Client: Which surface of the target does this nanobody cover?

Consultant: A patch of strands with hydrophobic side chains, bordered by acidic loops, on a helix-turn-helix domain-containing protein from Enterobacterales. The structures and binding outcomes are all computed estimates, and none has been measured.

Client: The target is: MKVSTQNLTNKDDIRLIRDFISQNRGGKEVIARILEAYGFTTRITLCKQLGVSQSTMANRYARDTFPADWVIVCHLETGVSLIWLSTGVGSKFVDGRDDQSVHLKRIDITNGNLTPQNDALVDISTIPEGLHSPFILTSDKTTYLADSYDGELVDGLWFIEIDGIASVRELYRFPARRVRIENGKASFECQLDDIKILGKIISQTIFF

The starting nanobody, numbered sequentially rather than by an antibody scheme, is: EVQLVESGGGLVQAGGSLRLSCVASGITSSSDSMAWYRQPPGNERDWVATILKDSTTYADSVKGRFTVSRDNAKNTLYLQMNSLEPEDTATYYCWDIYRSIWGQGTLVTVSS

Predicted structure:
């Protein structure tokens, strides 16, 4: 059966929350996440924050009931995600407010030579999952996200070195270990062994 | 300024041979990565051969008939063309891979 690929993250998250509410369970885990969101270590401090009695807290904790009212208040006071508070799934913050940035090495290509630059601070949301050792590569007016690579060459955009000269080129692999190299103006072929792979290009940004 | 000048073209009978030259002027050192192209009448430029520091690569249509060589002392790239066929009729260009610089071309006509 063919399954349509849709962006149903919001619908999937709502369905998960409805399941927790209807079962009226998981409250212990939710209370723990509420404590984490406020930065508290005790439920007594949470009682003071929420304006509830210790007996109310103890009863809800012991019964493991889903505390939807406390989730709402915690979200409004801390800005922590309703979905994360309710389910533990996803990011604590949807707006990227905390440590949503990473430092990546940055390398500039000028006239085929590589020059290290100061690290780039990059929003982690722009970095696909599953990369080995990502880095930023700049050439002319183009910025690339690149990743270390130790596999076989396949068709695509690559950071390579030929005769000691570094560049970003689109490559096409042919039988008998031949490679066609394109730069938009012309193409040529060489042997696969003539190419030193320095990285796989993951994305690019072009300024006009 | 860097300029590439091709020479050695002309009219030749099928089965004959011709040697093209490409002289680089203006910049002396980083000419290790060069290519030959040809443009048949009314068609687009086609890649013919690549010469790198340690290797050469040829298009299937010319392999075994054409040989690329270099004289670094003269900053000159050569294309030796043997067993020429009418289909080899084209304007031949040399090209600096990294500077993306073309020569003006030299016409080769192979008559049947």
């Amino acid at each position: 059966m063919k399954v349509s690929t849709q962006n149903l993250t919001n619908k999937d998250d709502i369905r998960l929350i409805r399941d927790f509410i209807s079962q009226n369970r998981g409250g212990k885990e939710v209370i723990a996440r509420i404590l984490e969101a406020y930065g508290f270590t005790t439920r007594i401090t949470l009682c003071k924050q929420l304006g509830v009695s210790q007996s109310t807290m103890a009863n809800r904790y012991a019964r493991d009931t889903f505390p939807a009212d406390w989730v709402i208040v915690c979200h409004l006071e801390t800005g922590v995600s309703l979905i994360w508070l309710s389910t533990g799934v996803g990011s604590k913050f949807v707006d990227g407010r905390d440590d949503q940035s990473v430092h990546l090495k940055r390398i500039d290509i000028t006239n085929g030579n590589l020059t290290p630059q100061n690290d780039a601070l990059v929003d982690i949301s722009t970095i696909p999952e599953g990369l080995h050792s990502p880095f930023i590569l700049t050439s002319d007016k183009t910025t690339y996200l690149a990743d270390s690579y130790d596999g076989e060459l396949v068709d695509g955009l690559w950071f390579i070195e030929i005769d000691g000269i570094a560049s970003v080129r689109e490559l096409y692999r042919f039988p008998a270990r031949r490679v066609r190299i394109e730069n938009g103006k012309a193409s040529f072929e060489c042997q696969l062994d003539d190419i030193k792979i320095l990285g796989k290009i993951i994305s690019q940004t072009i300024f006009f | 300024e860097v300029q590439l000048v091709e020479s050695g073209g002309g009219l030749v009978q099928a089965g004959g041979s011709l040697r093209l030259s490409c002289v680089a002027s203006g910049i002396t050192s980083s000419s290790d990565s060069m290519a030959w192209y040809r443009q048949p009448p009314g068609n687009e430029r086609d890649w013919v051969a690549t010469i790198l520091k340690d290797s050469t690569t040829y298009a299937d249509s010319v392999k075994g008939r054409f040989t690329v060589s270099r004289d670094n002392a003269k900053n000159t790239l050569y294309l030796q063309m043997n067993s020429l066929e009418p289909e080899d009729t084209a304007t031949y260009y040399c090209w600096d891979i990294y500077r993306s610089i073309w020569g003006q071309g030299t016409l080769v006509t192979v008559s049947s």

Does S55K weaken or strengthen binding?

Consultant: It is predicted to weaken it greatly. S55 in CDR2 hydrogen-bonds to target D194, and with lysine no reliable complex emerges. A positive charge near this acidic loop is apparently not enough.

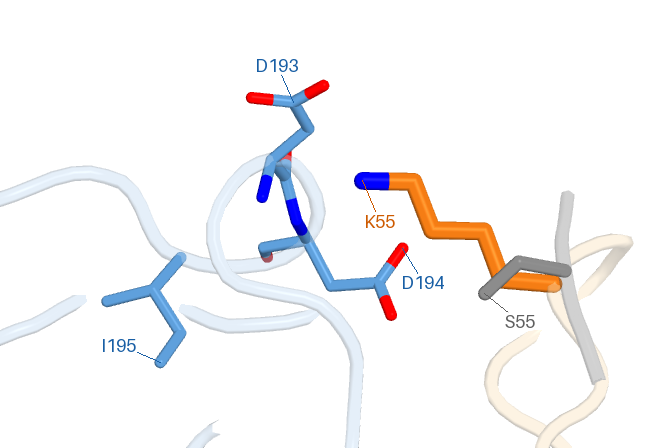
S55K overlaid on the earlier pose, with the old side chain gray, the new one orange and target D193, D194 and I195 blue. The close-ups each come from a single predicted structure, whose polar contacts are dashed; the discussion ignores those that don't recur across predictions.

Client: Does Y58F make it a weaker binder?

Consultant: Stronger, in fact, by prediction, so this becomes the baseline. Y58 in CDR2 only grazes target R178, and phenylalanine makes no lasting contact, so the contacts don't explain the gain.

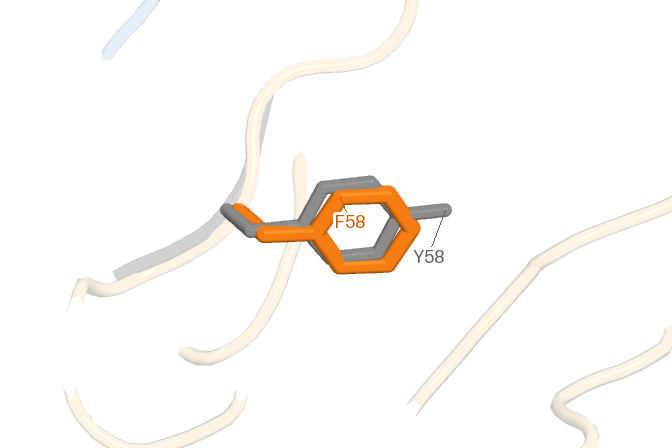
Y58F, with no target residue near enough to draw.

Client: For W95L, I97R and Y98H together, which way does binding move?

Consultant: Sharply downward in the prediction, with no dependable pose. In CDR3, W95 and I97 rest against target F188, and Y98 against target N111 and I165. Losing that hydrophobic cover probably hurts, though no single substitution can be blamed.

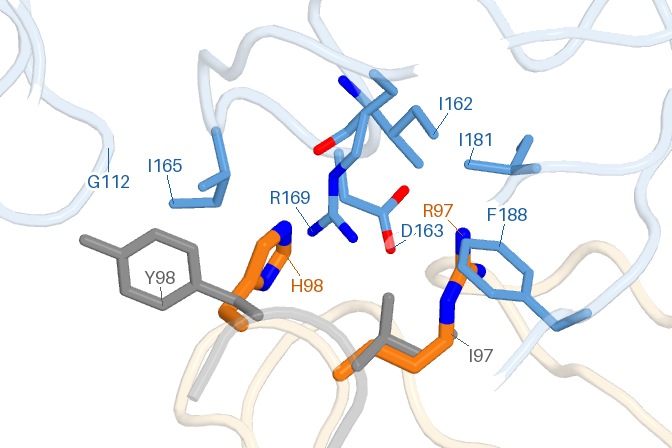
I97R and Y98H overlaid on the earlier pose near target I162, I165, R169 and F188.

Client: Would a design with L52M, D54K and Y98T outcompete the baseline?

Consultant: Yes, it is expected to, and all three carry forward. M52 keeps leucine's contacts with target I162 and D194 and trades D163 for C190. K54 reaches target D194 and forms a backbone hydrogen bond, where aspartate had no stable contact. T98 lies against target I162 and I165, giving up N111. Their shares of the gain can't be separated.

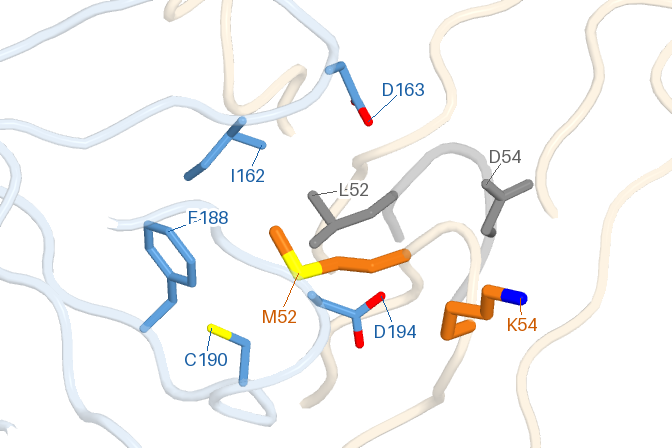
L52M and D54K with target I162, D163, F188, C190 and D194.

Client: Does S55L weaken or strengthen binding?

Consultant: It weakens predicted binding severely. Serine touches target Q191 and hydrogen-bonds to D194, whereas leucine holds no contact and the nanobody sits differently. This site seems to need a polar side chain.

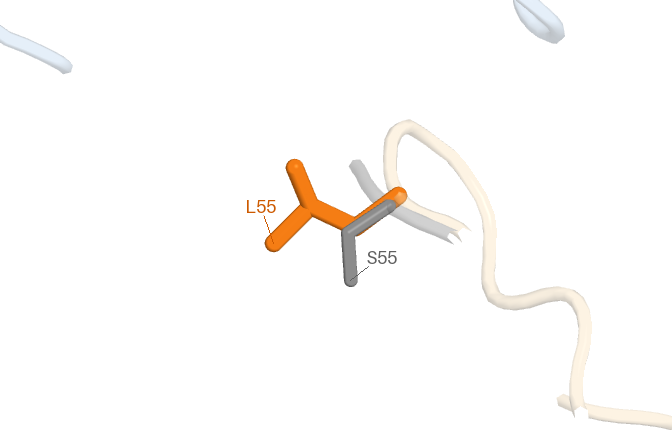
S55L with the old binder overlaid on the new pose and no target residue near enough to draw.

Client: Might S31V, T50R, T57I and T98Y make a weaker binder?

Consultant: Yes, far weaker as modelled, with no convincing pose. S31 only brushes target D163, but T50 hydrogen-bonds to the backbone of target E189, T57 leans on that residue, and T98 meets target I162 and I165. Larger side chains may crowd these strands, though the culprit is unclear.

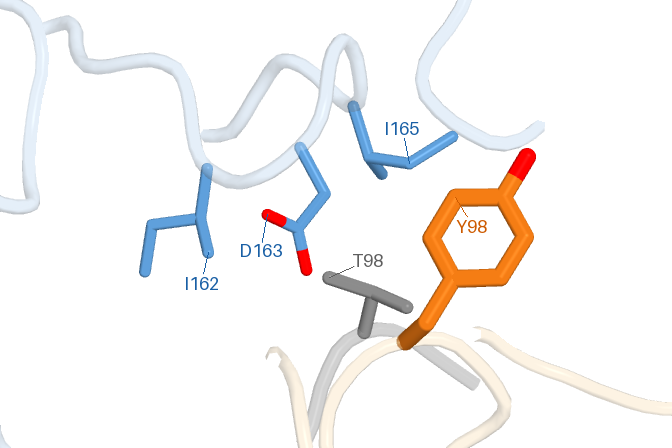
T98Y overlaid on the earlier pose beside target I162, D163 and I165.

Client: For T98F alone, what is the direction of change?

Consultant: Downward: computed binding deteriorates. Both side chains touch target I162 and I165, but contacts shift elsewhere. Binder S33 and K54 lose backbone hydrogen bonds, while K53 and T57 gain hydrogen bonds. The ring perhaps nudges the nanobody into a poorer fit.

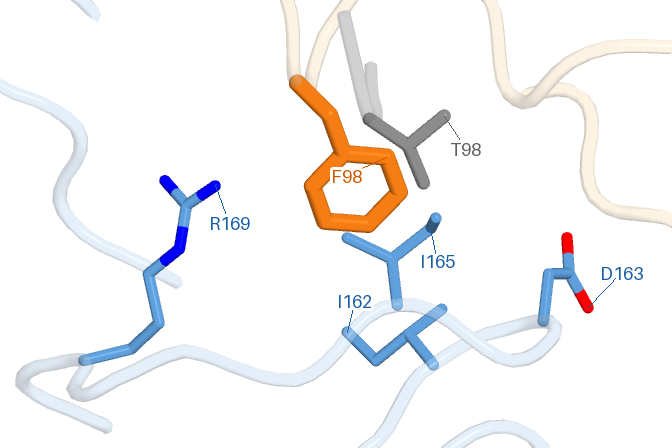
T98F with target I162, D163, I165 and R169.

Client: Would S33H, M52H and I97Y together outcompete the baseline?

Consultant: No, that design is predicted to lose badly, and its placement is uncertain. In the baseline, S33 hydrogen-bonds to target D163, M52 nestles among target I162, C190 and D194, and I97 meets target F188. Three new rings may be more than this surface accommodates.

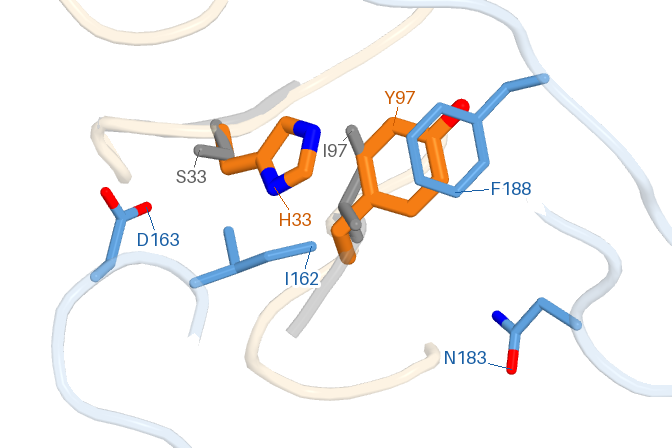
S33H and I97Y overlaid on the earlier pose near target I162, D163, N183 and F188.

Client: Do K54R, S55R and S100A weaken or strengthen binding?

Consultant: They weaken it in the prediction. R55 gains a salt bridge to target D194, but the backbone hydrogen bonds from binder positions 54 and 55 to that residue disappear. R54 has no lasting contact, and A100 loses serine's faint touch on target N183. The salt bridge apparently doesn't repay the losses.

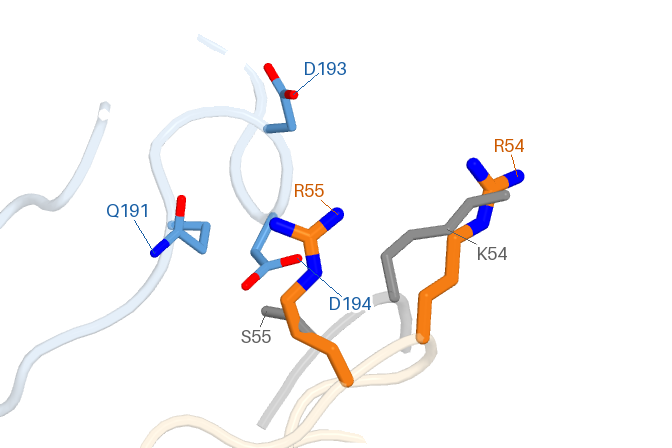
S55R and K54R with target Q191, D193 and D194.

Client: Could you tell me whether S31I, D32K, S55H and I97V make a weaker binder?

Consultant: Stronger, by prediction, and this is the new baseline. In CDR1, I31 has no stable contact, while K32 rests against target D163, replacing a negative charge that probably repelled it. H55 keeps serine's hydrogen bonds to target D194 and also bonds to D193. V97 retains target F188, adding I162 and a backbone hydrogen bond to R169. Several of these could help, but none is isolated.

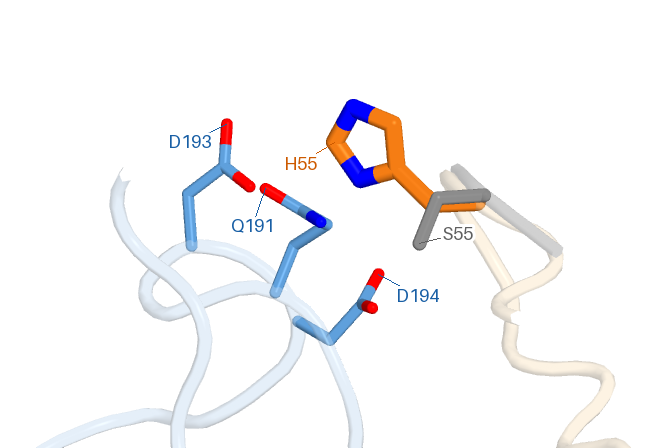
S55H with target Q191, D193 and D194.

Client: For T28I, which way does binding go?

Consultant: There is no clear predicted change, so the baseline stays. Neither side chain at this CDR1 position engages the target steadily.

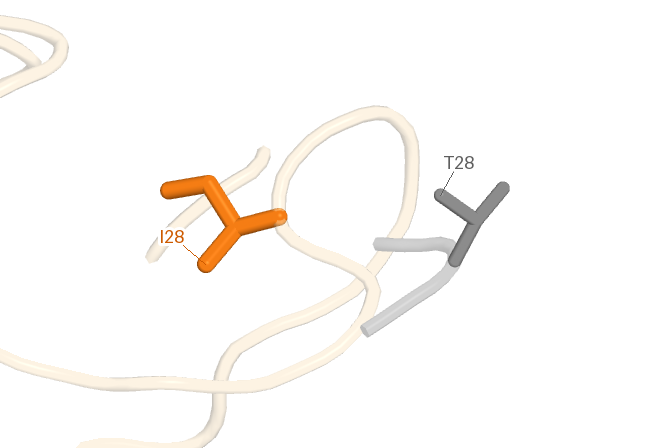
T28I with the old binder overlaid on the new pose and no target residue near enough to draw.

Client: Would K54R outcompete the baseline?

Consultant: Plausibly not; they are modelled as evenly matched, and lysine stays. Lysine lies against target D193, while arginine only skims D193 and D194, suggesting that this contact contributes little.

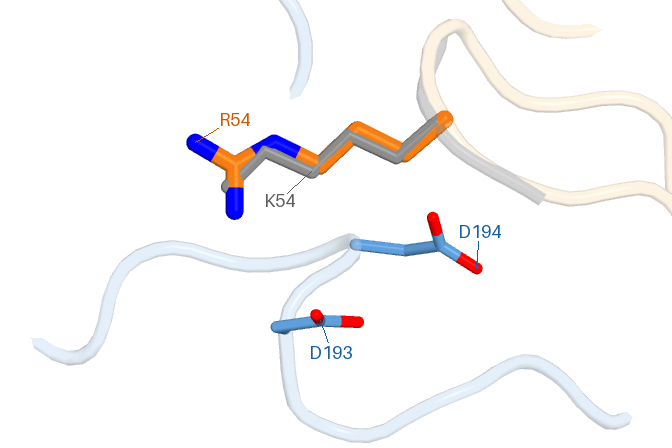
K54R with target D193 and D194.

Client: Does T50I weaken or strengthen binding?

Consultant: It is expected to weaken it. Isoleucine still touches target F188 but lacks the hydroxyl to bond with the backbone of E189. Binder T57 also loses target E189 and C190, so T50 probably helps hold CDR2 against that strand.

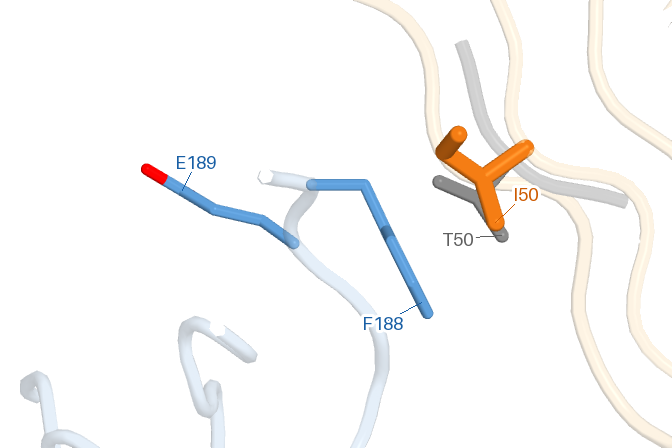
T50I with target F188 and E189.

Client: I wonder whether S33N, H55A and T57I make a weaker binder.

Consultant: Yes, much weaker in the prediction, with no trustworthy pose. The substitutions alter S33's grip on target D163, H55's on D193 and D194, and T57's on E189 and C190. Alanine cannot replace histidine's side-chain hydrogen bonds, but any of the three may contribute.

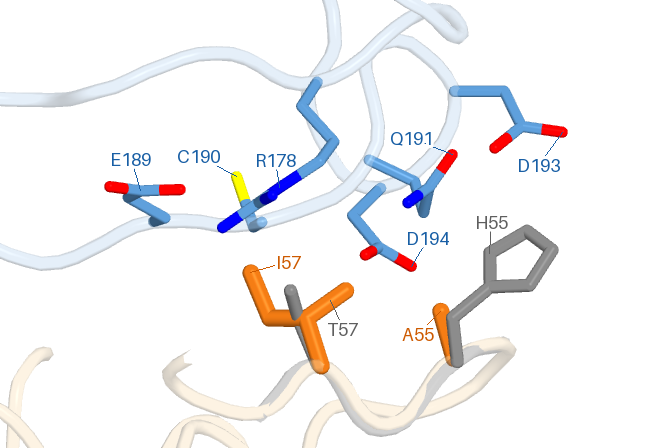
T57I and H55A overlaid on the earlier pose near target E189, C190, Q191, D193 and D194.

Client: For K54T, is there a change in either direction?

Consultant: Essentially none is predicted, so the baseline stands. Threonine exchanges lysine's contact with target D193 for hydrogen bonds to D194. A positive charge here appears dispensable.

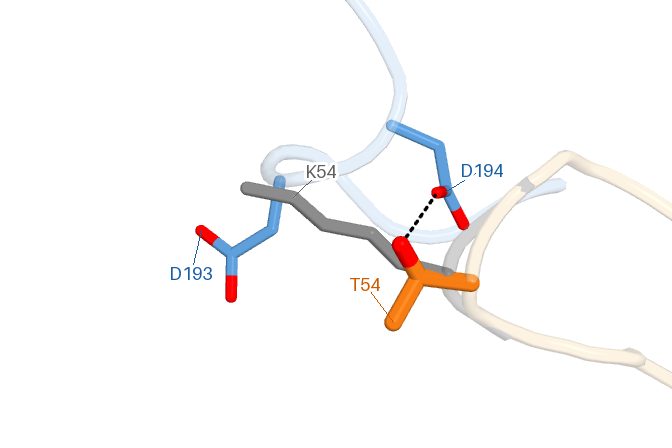
K54T with target D193 and D194.

Client: Would V97Y outcompete the baseline?

Consultant: Probably not; their computed binding is about equal, and valine stays. Tyrosine keeps target I162 and F188 but loses the backbone hydrogen bond to R169, while binder K54 gains one to target D194. A ring fits here, so the earlier loss involving I97Y may owe more to S33H or M52H, although the baseline differed.

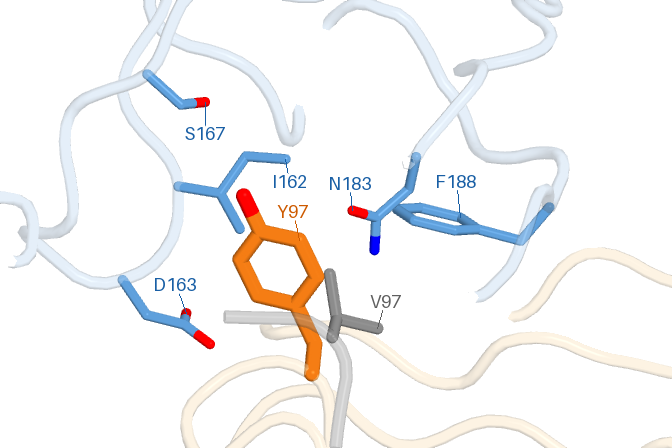
V97Y with target I162, D163, S167, N183 and F188.

Client: Which design is best overall?

Consultant: The one carrying S31I, D32K, L52M, D54K, S55H, Y58F, I97V and Y98T. It is predicted to bind far better than the start, with a confidently modelled interface.

Its sequence is: EVQLVESGGGLVQAGGSLRLSCVASGITSSIKSMAWYRQPPGNERDWVATIMKKHTTFADSVKGRFTVSRDNAKNTLYLQMNSLEPEDTATYYCWDVTRSIWGQGTLVTVSS

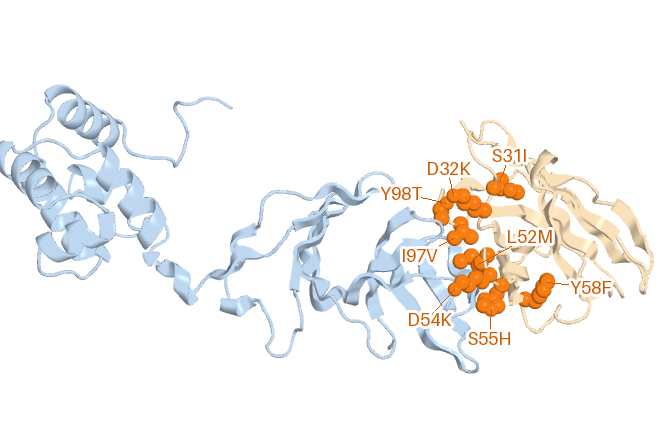
The final complex, with the target pale blue, the binder pale orange and side chains that differ from the start as orange spheres.

Client: What does this target want from a binder?

Consultant: The predictions favor a hydrophobic center with hydrogen bonds around it. Binder W47, W95 and V97 cover target F188, while M52, V97 and T98 cover target I162. Binder position 97 accepts valine or tyrosine, but 98 does better with threonine than phenylalanine. Along the strand, binder Y37 and T50 bond to the target backbone, with T57 alongside, and framework D60 forms a salt bridge with target R178.

At the acidic loops, they favor well-placed hydrogen-bond donors: S33 for target D163, with lysine rather than aspartate beside it, and H55 for target D193 and D194. Those preferences come largely from combined substitutions. F58 helps for no evident reason, and binder positions 28 and 54 look tolerant. The predictions argue against lysine or leucine at 55, removing the hydroxyl at 50, replacing CDR3's hydrophobic residues wholesale, and assuming that any positive charge suits an acidic surface.